The binder covers a patch of acylphosphatase where a glycine-containing loop runs into a helix bearing an exposed tyrosine, two arginines and a methionine. This surface offers backbone groups for hydrogen bonding, positive charges and nonpolar side chains, all close together.

The target sequence is: MFDGIKKWFGQLSEPVQKEKAVLQKFSAKYQDCDKVRLHLIFYGKVQGVGFRYRSTMLANELGLTGWVKNLADGTVEMQVQGSTRAIDKLVEELSDNQFIKIDKIDDQKICINNSERKFEMAN

The starting design, a minibinder of 77 residues, is: QQAAREALLRGLSPEERRLYLEMLRAEMRGDNQEFDRVLDEFYRASRRGGYSEVEALRRIDDIQDVPLVRAEEIRAQ

Folding the sequences together gives this model.
């Protein structure tokens, strides 16, 4: 309640979060490797915050390939391919944003697509 | 910084500037669907204006990093 009232005054409020979600590093879960393809579902404040555009820019800078898509239920779906360290960095950079808040990621390893050349928005 | 903000805004086409203002209004209302729809239109406007995919993505990242102080200035018009 009090937090909502403070947000009415626009420019104030550094969003000093109370607690950050603990996001598992993929390099630990899948052992650090040079190429993997993951299917991810991002939960949290992930729509209306530029997530698809920031992830597309960051992923291409990191040499990752795949795609990102807003889902109707307010989540974001991603398939991302590259090194586990680069995927970890992508998630770290997305989490280090004052508007994006990632609460949870569901992940699944899927088959590699060897012909994929870039990361792009699917919708 | 105000000077950097003004330089960014001057670099926008008239269509992009209108869409930027619409994005700010959607953000202030908490309207996620409208924010995303307008951001998609901004991207397409940048591409029509001759910016590459990489450049258009960078432009979007730049406008989202601008402090909301300008929203109050624009509203006061």
């Amino acid at each position: 309640m009090f937090d909502g009232i403070k947000k009415w005054f626009g420019q104030l409020s550094e969003p000093v979060q109370k607690e950050k979600a603990v996001l598992q590093k993929f390099s630990a879960k899948y052992q650090d490797c040079d190429k993997v393809r993951l299917h991810l579902i991002f939960y949290g404040k992930v729509q209306g915050v530029g997530f698809r555009y920031r992830s597309t820019m960051l992923a291409n800078e990191l040499g990752l390939t795949g795609w990102v898509k807003n889902l109707a239920d307010g989540t974001v779906e991603m398939q991302v391919q590259g090194s586990t360290r680069a995927i970890d960095k992508l998630v770290e950079e997305l989490s280090d944003n004052q508007f994006i808040k990632i609460d949870k990621i569901d992940d699944q390893k899927i088959c590699i697509n060897n012909s994929e050349r870039k990361f792009e928005m699917a919708n | 910084q105000q000077a950097a903000r003004e330089a960014l805004l001057r670099g926008l086409s008239p269509e992009e500037r209108r869409l930027y203002l619409e994005m700010l209004r959607a953000e202030m209302r908490g309207d996620n669907q409208e924010f995303d729809r307008v951001l998609d239109e901004f991207y397409r406007a940048s591409r029509r204006g001759g910016y590459s995919e990489v450049e258009a993505l960078r432009r979007i990242d730049d406008i989202q990093d601008v402090p909301l102080v300008r929203a109050e200035e624009i509203r006061a018009q």

All structures and binding changes here are computed predictions, not measurements.

The binder's third helix lies across target Q47, G48 and V49 and reaches R52 and Y53. Its fourth helix meets Y53 too, along with target R54, T56 and M57. Each trial mutates the baseline, meaning the best design so far, and mutations always refer to binder residues.

Trial 1 makes Y43L/E72D. Binder Y43 rests against target Y53, while E72 has no steady partner. The pair is predicted to be strongly deleterious, and the variant cannot be placed reliably on the target. Leucine may be a poor substitute for a broad aromatic ring, though the two mutations are not tested separately.

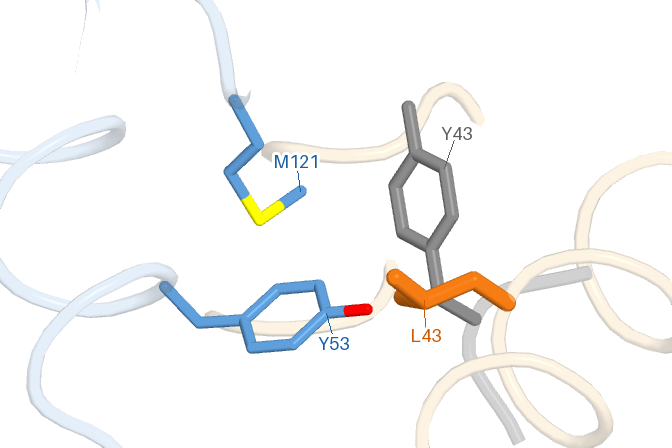
Y43L is overlaid on the baseline pose near target Y53 and M121, with the old side chain gray, the new one orange and target residues blue. Throughout, dashed lines are the polar contacts of just the one model drawn; only those that persist from model to model count as bonds in the text.

Trial 2 tries D36K/Q64L. Binder D36 hydrogen-bonds to target N70 and the backbone of G48, and Q64 grazes target V49, G50 and F99. This is expected to hurt greatly. No dependable binding arrangement emerges, perhaps because lysine cannot accept hydrogen bonds as aspartate does and brings positive charge near target R52.

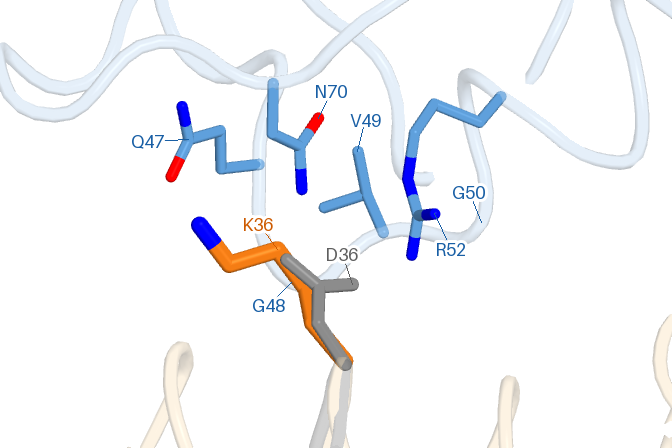
D36K is overlaid on the baseline pose beside target G48, R52 and N70.

In trial 3, E53R/I60D changes a glutamate paired with target K118 and an isoleucine lying against target Y53. The variant is a far poorer predicted binder, with an uncertain position on the target. Either mutation could be responsible: one sets like charges together, and the other puts a carboxylate into a nonpolar contact.

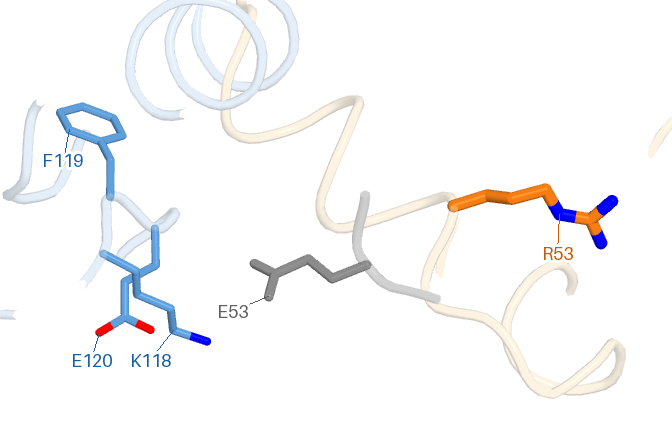
E53R is superimposed on the baseline near target K118, F119 and E120.

Trial 4 introduces Q64N/E72R. Binder Q64 only brushes target V49, G50 and F99, and E72 makes no lasting contact. The predicted effect is severely deleterious, leaving no trustworthy model of the complex. The sparse original contacts do not explain so large a loss.

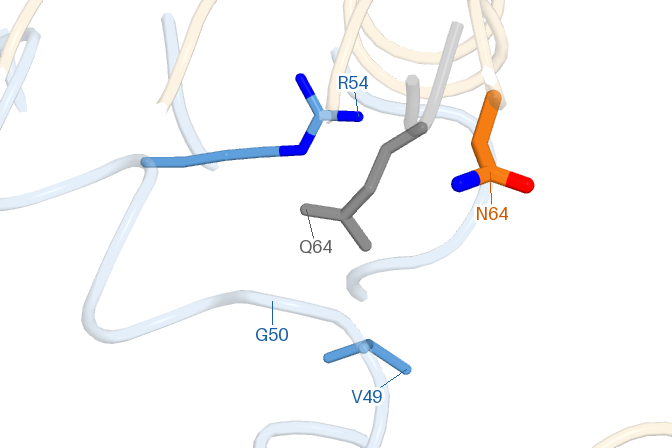
Q64N is laid onto the baseline pose beside target V49, G50 and R54.

Trial 5, D40E/E72D, lengthens one acid and shortens another. Binder D40 forms a salt bridge with target R52 and a hydrogen bond with Y53, while E72 is unengaged. These mutations are expected to hurt badly, and the binding geometry becomes unclear. Since both keep their charge, reach may be what matters: an extra methylene at position 40 could misalign two interactions at once. E72D cannot be ruled out, however.

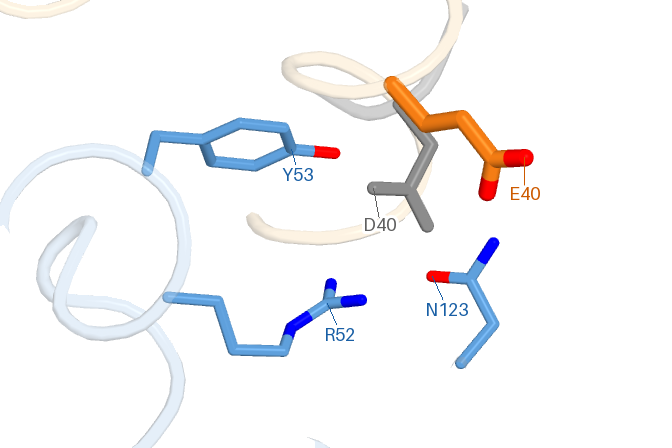
D40E is shown with target R52, Y53 and N123.

Trial 6 combines E53R/L57S. Binder E53 pairs with target K118, and L57 nestles among target Y53, T56 and M57. The result is a much poorer predicted binder that has no reliable placement. Serine is probably too small and polar to fill the leucine's space, and the charge reversal may add to the cost.

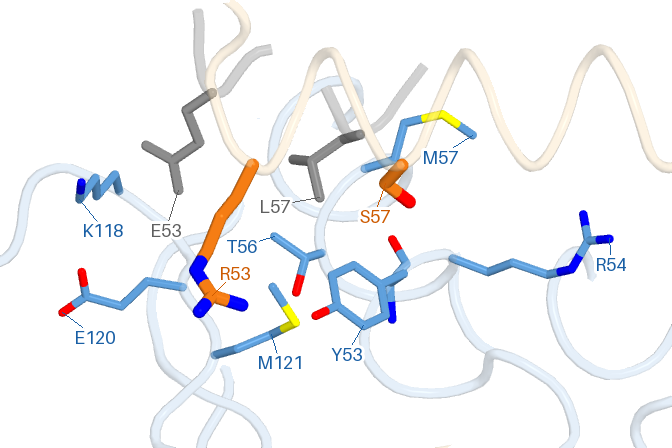
L57S and E53R are overlaid on the baseline near target Y53, T56, M57 and K118.

Trial 7 makes E27L/I60L. Binder E27, in the second helix, lightly touches target F99, and I60 leans on target Y53. The combination is predicted to be highly deleterious, with no well-defined complex. Leucine's different branching might fit poorly at position 60, or losing E27 might disturb the binder itself, but the contacts cannot settle this.

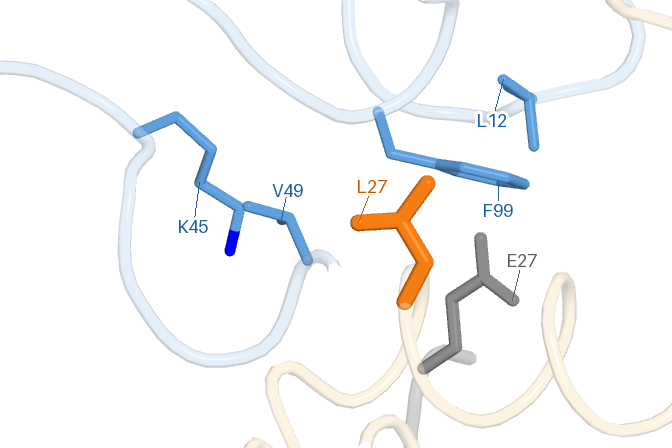
E27L appears with target L12, K45, V49 and F99.

Trial 8 tests N32P/D61L. Binder N32 lies against target Q47 and G48, while D61 forms a salt bridge with target R54 and touches M57. The pair is expected to help and becomes the baseline. P32 keeps the Q47 contact, and L61 fits against target Y53, R54 and M57. Binder Q64 gains a hydrogen bond to R54 and contact with F99, although L57 leaves target T56 and R58 loses its salt bridge to target E61. Nonpolar packing may be worth more here than exposed ion pairs, and proline may steady the start of the third helix.

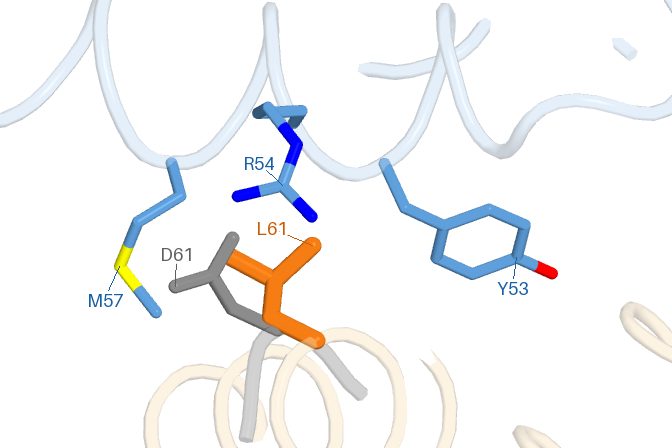
D61L is shown among target Y53, R54 and M57.

Trial 9 introduces L57M/M69's precursor change V69M together, written L57M/V69M. Binder L57 now contacts target Y53, and V69 has no regular partner. The variant is a better predicted binder, so both mutations are carried forward. The binder shifts, its new M57 reaches target Y53, T56 and M57, and its V54 also meets target M57. Binder M69 stays free. A longer, flexible side chain at position 57 plausibly follows this surface more closely, though V69M could contribute indirectly.

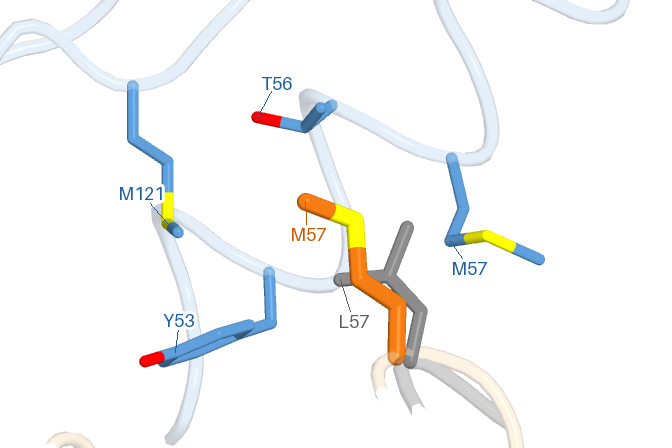
L57M is shown near target Y53, T56, M57 and M121, with the old binder laid onto the new pose.

In trial 10, R44A/D65A trims an arginine with no steady contact and an aspartate that pairs with target R54. The change is predicted to be neutral and is not kept. In an adjusted pose, A65 grazes target Q11, Q64 meets target W8, and V54 leaves target M57. The salt bridge appears dispensable, or else its loss is offset.

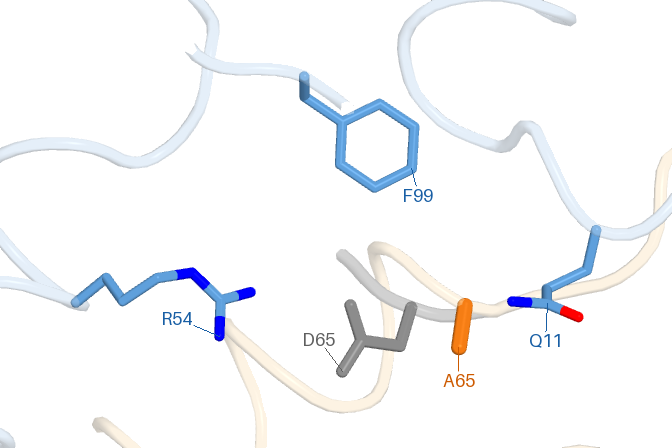
D65A is shown with target Q11, R54 and F99.

Trial 11 makes D36M/E72A. Binder D36 still hydrogen-bonds to target G48 and N70, and E72 remains unpartnered. This is expected to hurt severely, and no convincing pose is found. Methionine, like lysine earlier, lacks the carboxylate, which suggests that losing those hydrogen bonds is costly even without an added positive charge.

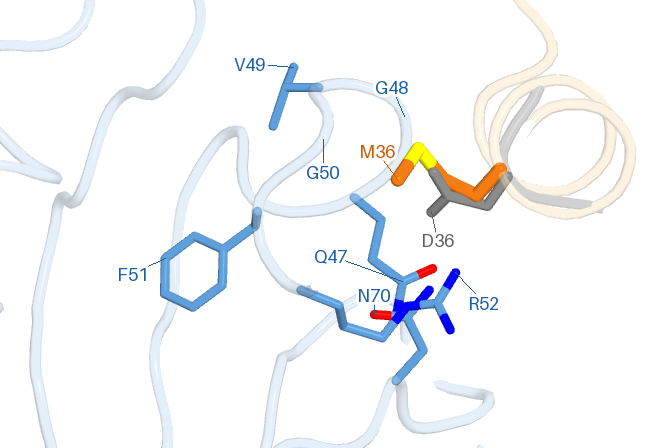
D36M is overlaid on the baseline beside target G48, R52 and N70.

Trial 12 tries Q33Y/L68F. Binder Q33 hydrogen-bonds to the backbone of target A72, while L68 has no consistent contact. Predicted binding is about unchanged, and the baseline stays. The binder moves, but neither new ring engages the target. The Q33 bond seems to be a minor one, and aromatic bulk apparently adds little without a surface to meet.

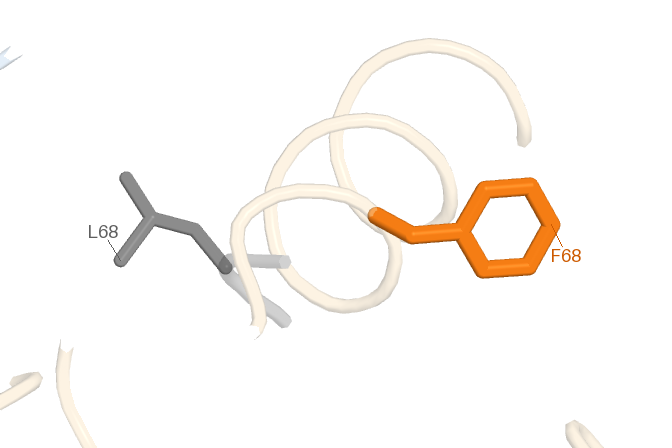
L68F is shown with the old binder laid onto the new pose and no target residue close enough to draw.

Trial 14 and its neighbors aside, trial 13 makes D40Y/D65Q. Binder D40 bonds to target R52 and Y53, and D65 pairs with target R54. The mutations are predicted to be strongly deleterious, leaving the binder's position unresolved. Because D65 is replaced without penalty in trial 10, suspicion falls on D40Y, which puts a large neutral ring where a short acid serves two partners.

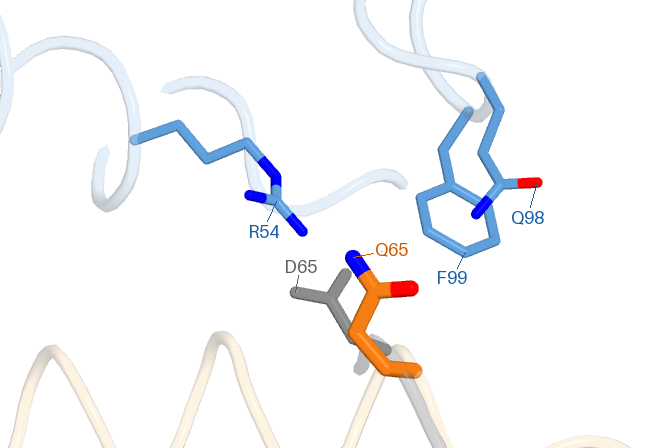
D65Q is superimposed on the baseline near target R54, Q98 and F99.

Trial 14, L68S/E72A, alters two residues of the fourth helix that lack steady target contacts. The predicted effect is neutral, and neither is retained. After a shift in pose, S68 just reaches target F9 and binder A72 remains free. Tolerance of E72A here points to D36M as the likely cause of the loss in trial 11.

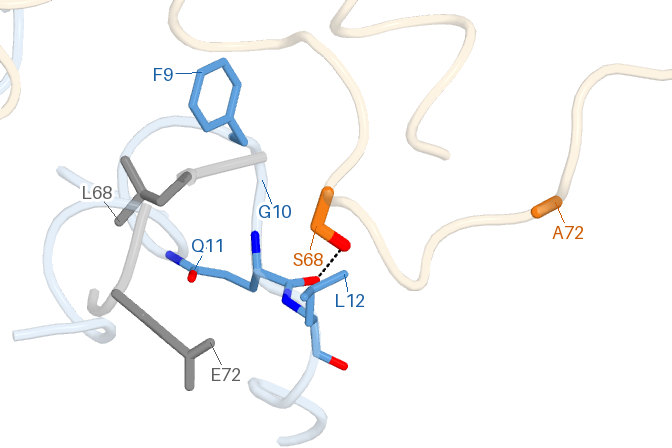
L68S and E72A appear near target F9, G10, Q11 and L12, with the old binder laid onto the new pose.

Trial 15 pairs I60A/L68N. Binder I60 sits against target Y53, and L68 is unengaged. This is expected neither to help nor to hurt, so the baseline stands. A60 still touches Y53 as the binder resettles. Binder N68, M69 and E72 all meet target F99, and binder M57 reaches target M121, while V54 loses target M57. Alanine seems sufficient beside Y53, but the added contacts bring no net predicted gain.

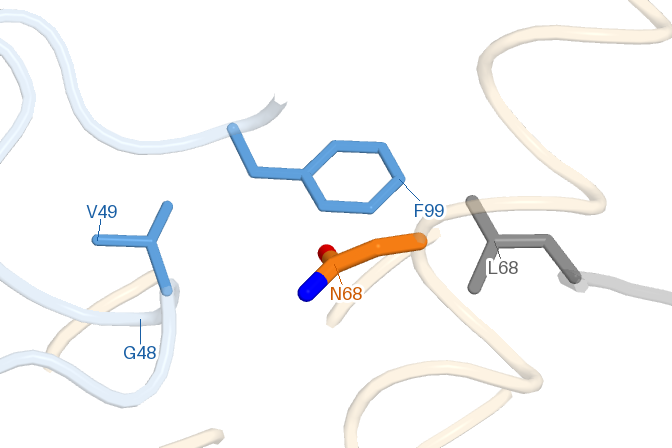
L68N is shown near target G48, V49 and F99, with the old binder laid onto the new pose.

Trial 16 tests D36E/M69Y. Binder D36 holds target G48 and N70 through hydrogen bonds, while M69 has no stable contact. The variant is a poorer predicted binder. E36 keeps the G48 backbone bond, presses against that glycine and adds a salt bridge to target R52, but it loses N70. Y69 finds no partner. As the pose moves, binder R58 meets target M57, while P32 and Q33 lose target Q47 and A72. Glutamate probably supplies suitable chemistry at an awkward length.

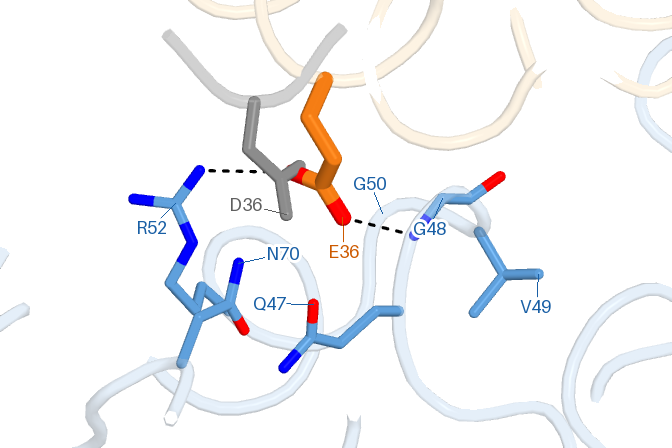
D36E is shown beside target Q47, G48, R52 and N70.

In trial 17, P32I/R70L replaces a proline touching target Q47 and an arginine touching target I5. The pair is predicted to be deleterious. I32 still meets Q47, but L70 has no steady contact. The binder also shifts, separating its Q33 from target A72 and its M57 from target Y53. The cost may come from losing proline's rigidity, the arginine's contact, or both.

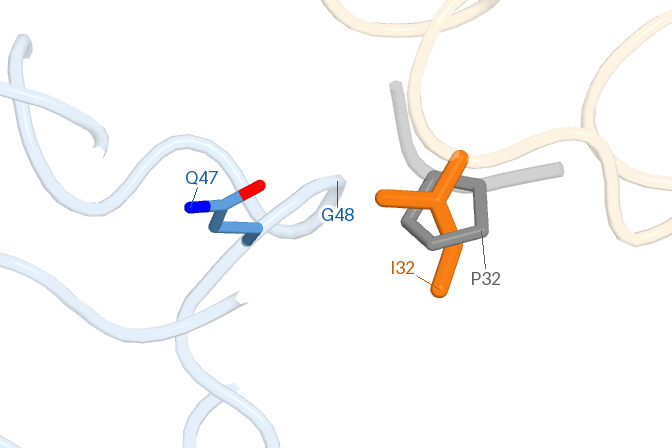
P32I appears next to target Q47 and G48.

Trial 18 makes L39R/D65N. Binder L39 lies against target Y53, and D65 forms its salt bridge with target R54. These mutations are expected to hurt greatly. In the altered pose R39 still contacts Y53, N65 has no partner, and V54 leaves target M57. Given the tolerance of D65A, the likelier problem is arginine's positive charge in a nonpolar contact, on a target helix that already carries R52 and R54.

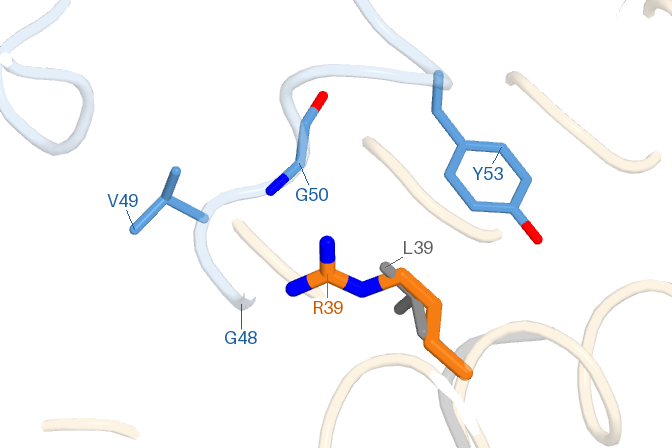
L39R is shown with target G48, V49, G50 and Y53.

Trial 19 combines I60A/D65A, shortening the isoleucine against target Y53 and the aspartate paired with target R54. The combination is predicted to be beneficial and becomes the baseline. A60 keeps its Y53 contact, and A65 skims target F99. The binder shifts so that Q64 lies against target G50 and hydrogen-bonds to its backbone, and M69 meets F99, while V54 and L61 give up target M57. The smaller side chains may let the fourth helix settle against the loop. Each mutation appears earlier in a neutral pair, so its value seems to depend on what accompanies it.

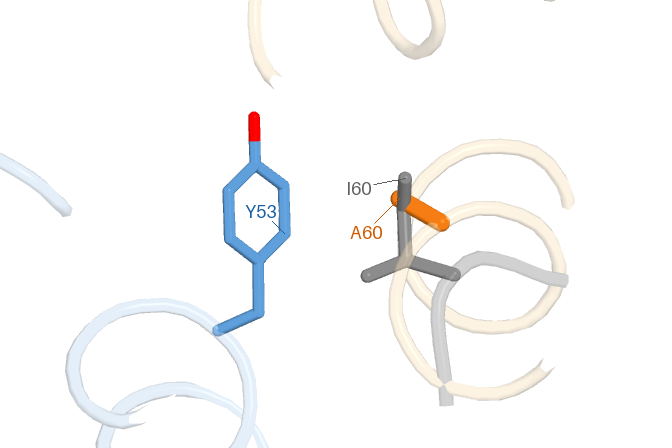
I60A is shown beside target Y53.

The best design overall is that of trial 19, carrying N32P/L57M/I60A/D61L/D65A/V69M. It is a far better predicted binder than the starting design, and its interface is modelled with confidence.

Its sequence is: QQAAREALLRGLSPEERRLYLEMLRAEMRGDPQEFDRVLDEFYRASRRGGYSEVEAMRRALDIQAVPLMRAEEIRAQ

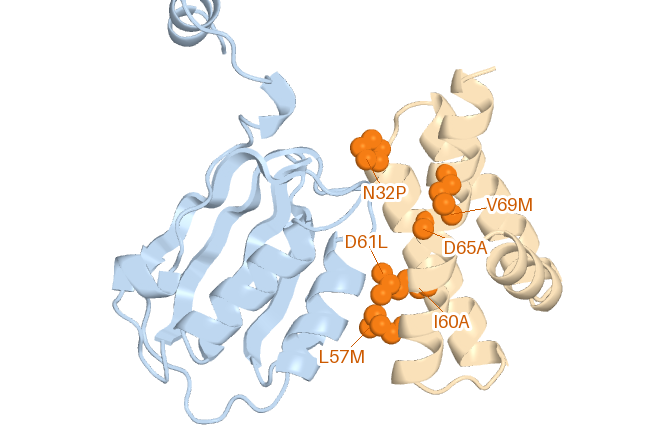
The whole final complex shows the target in pale blue and the binder in pale orange, with side chains that differ from the start as orange spheres.

Against this target, the predictions favor two short acids on the binder's third helix: D36 for target N70 and the G48 backbone, and D40 for target R52 and Y53. Every variant replacing either, even with glutamate, is a poorer predicted binder. Around target Y53 they favor nonpolar L39 and aromatic Y43, with F35 against target G48 and proline at position 32 beside target Q47.

On the fourth helix, they favor a flexible methionine at position 57 to span target Y53, M57 and M121, and leucine at 61 against target R54. Alanines at 60 and 65 do well together, with glutamine at 64 reaching the G50 backbone. Binder L68 and M69 cover target F99 and E72 bonds to target Q98, though positions 68 and 72 tolerate some substitutions in an earlier baseline.

Because the mutations come in pairs, these preferences for single positions remain inferences. With that caution, the predictions argue against positive charge at binder positions 36, 39 and 53, a small polar residue at 57, and aspartate or leucine at 60. They favor precisely placed hydrogen bonds and a close nonpolar fit around target Y53 over supplying every target charge with a salt bridge.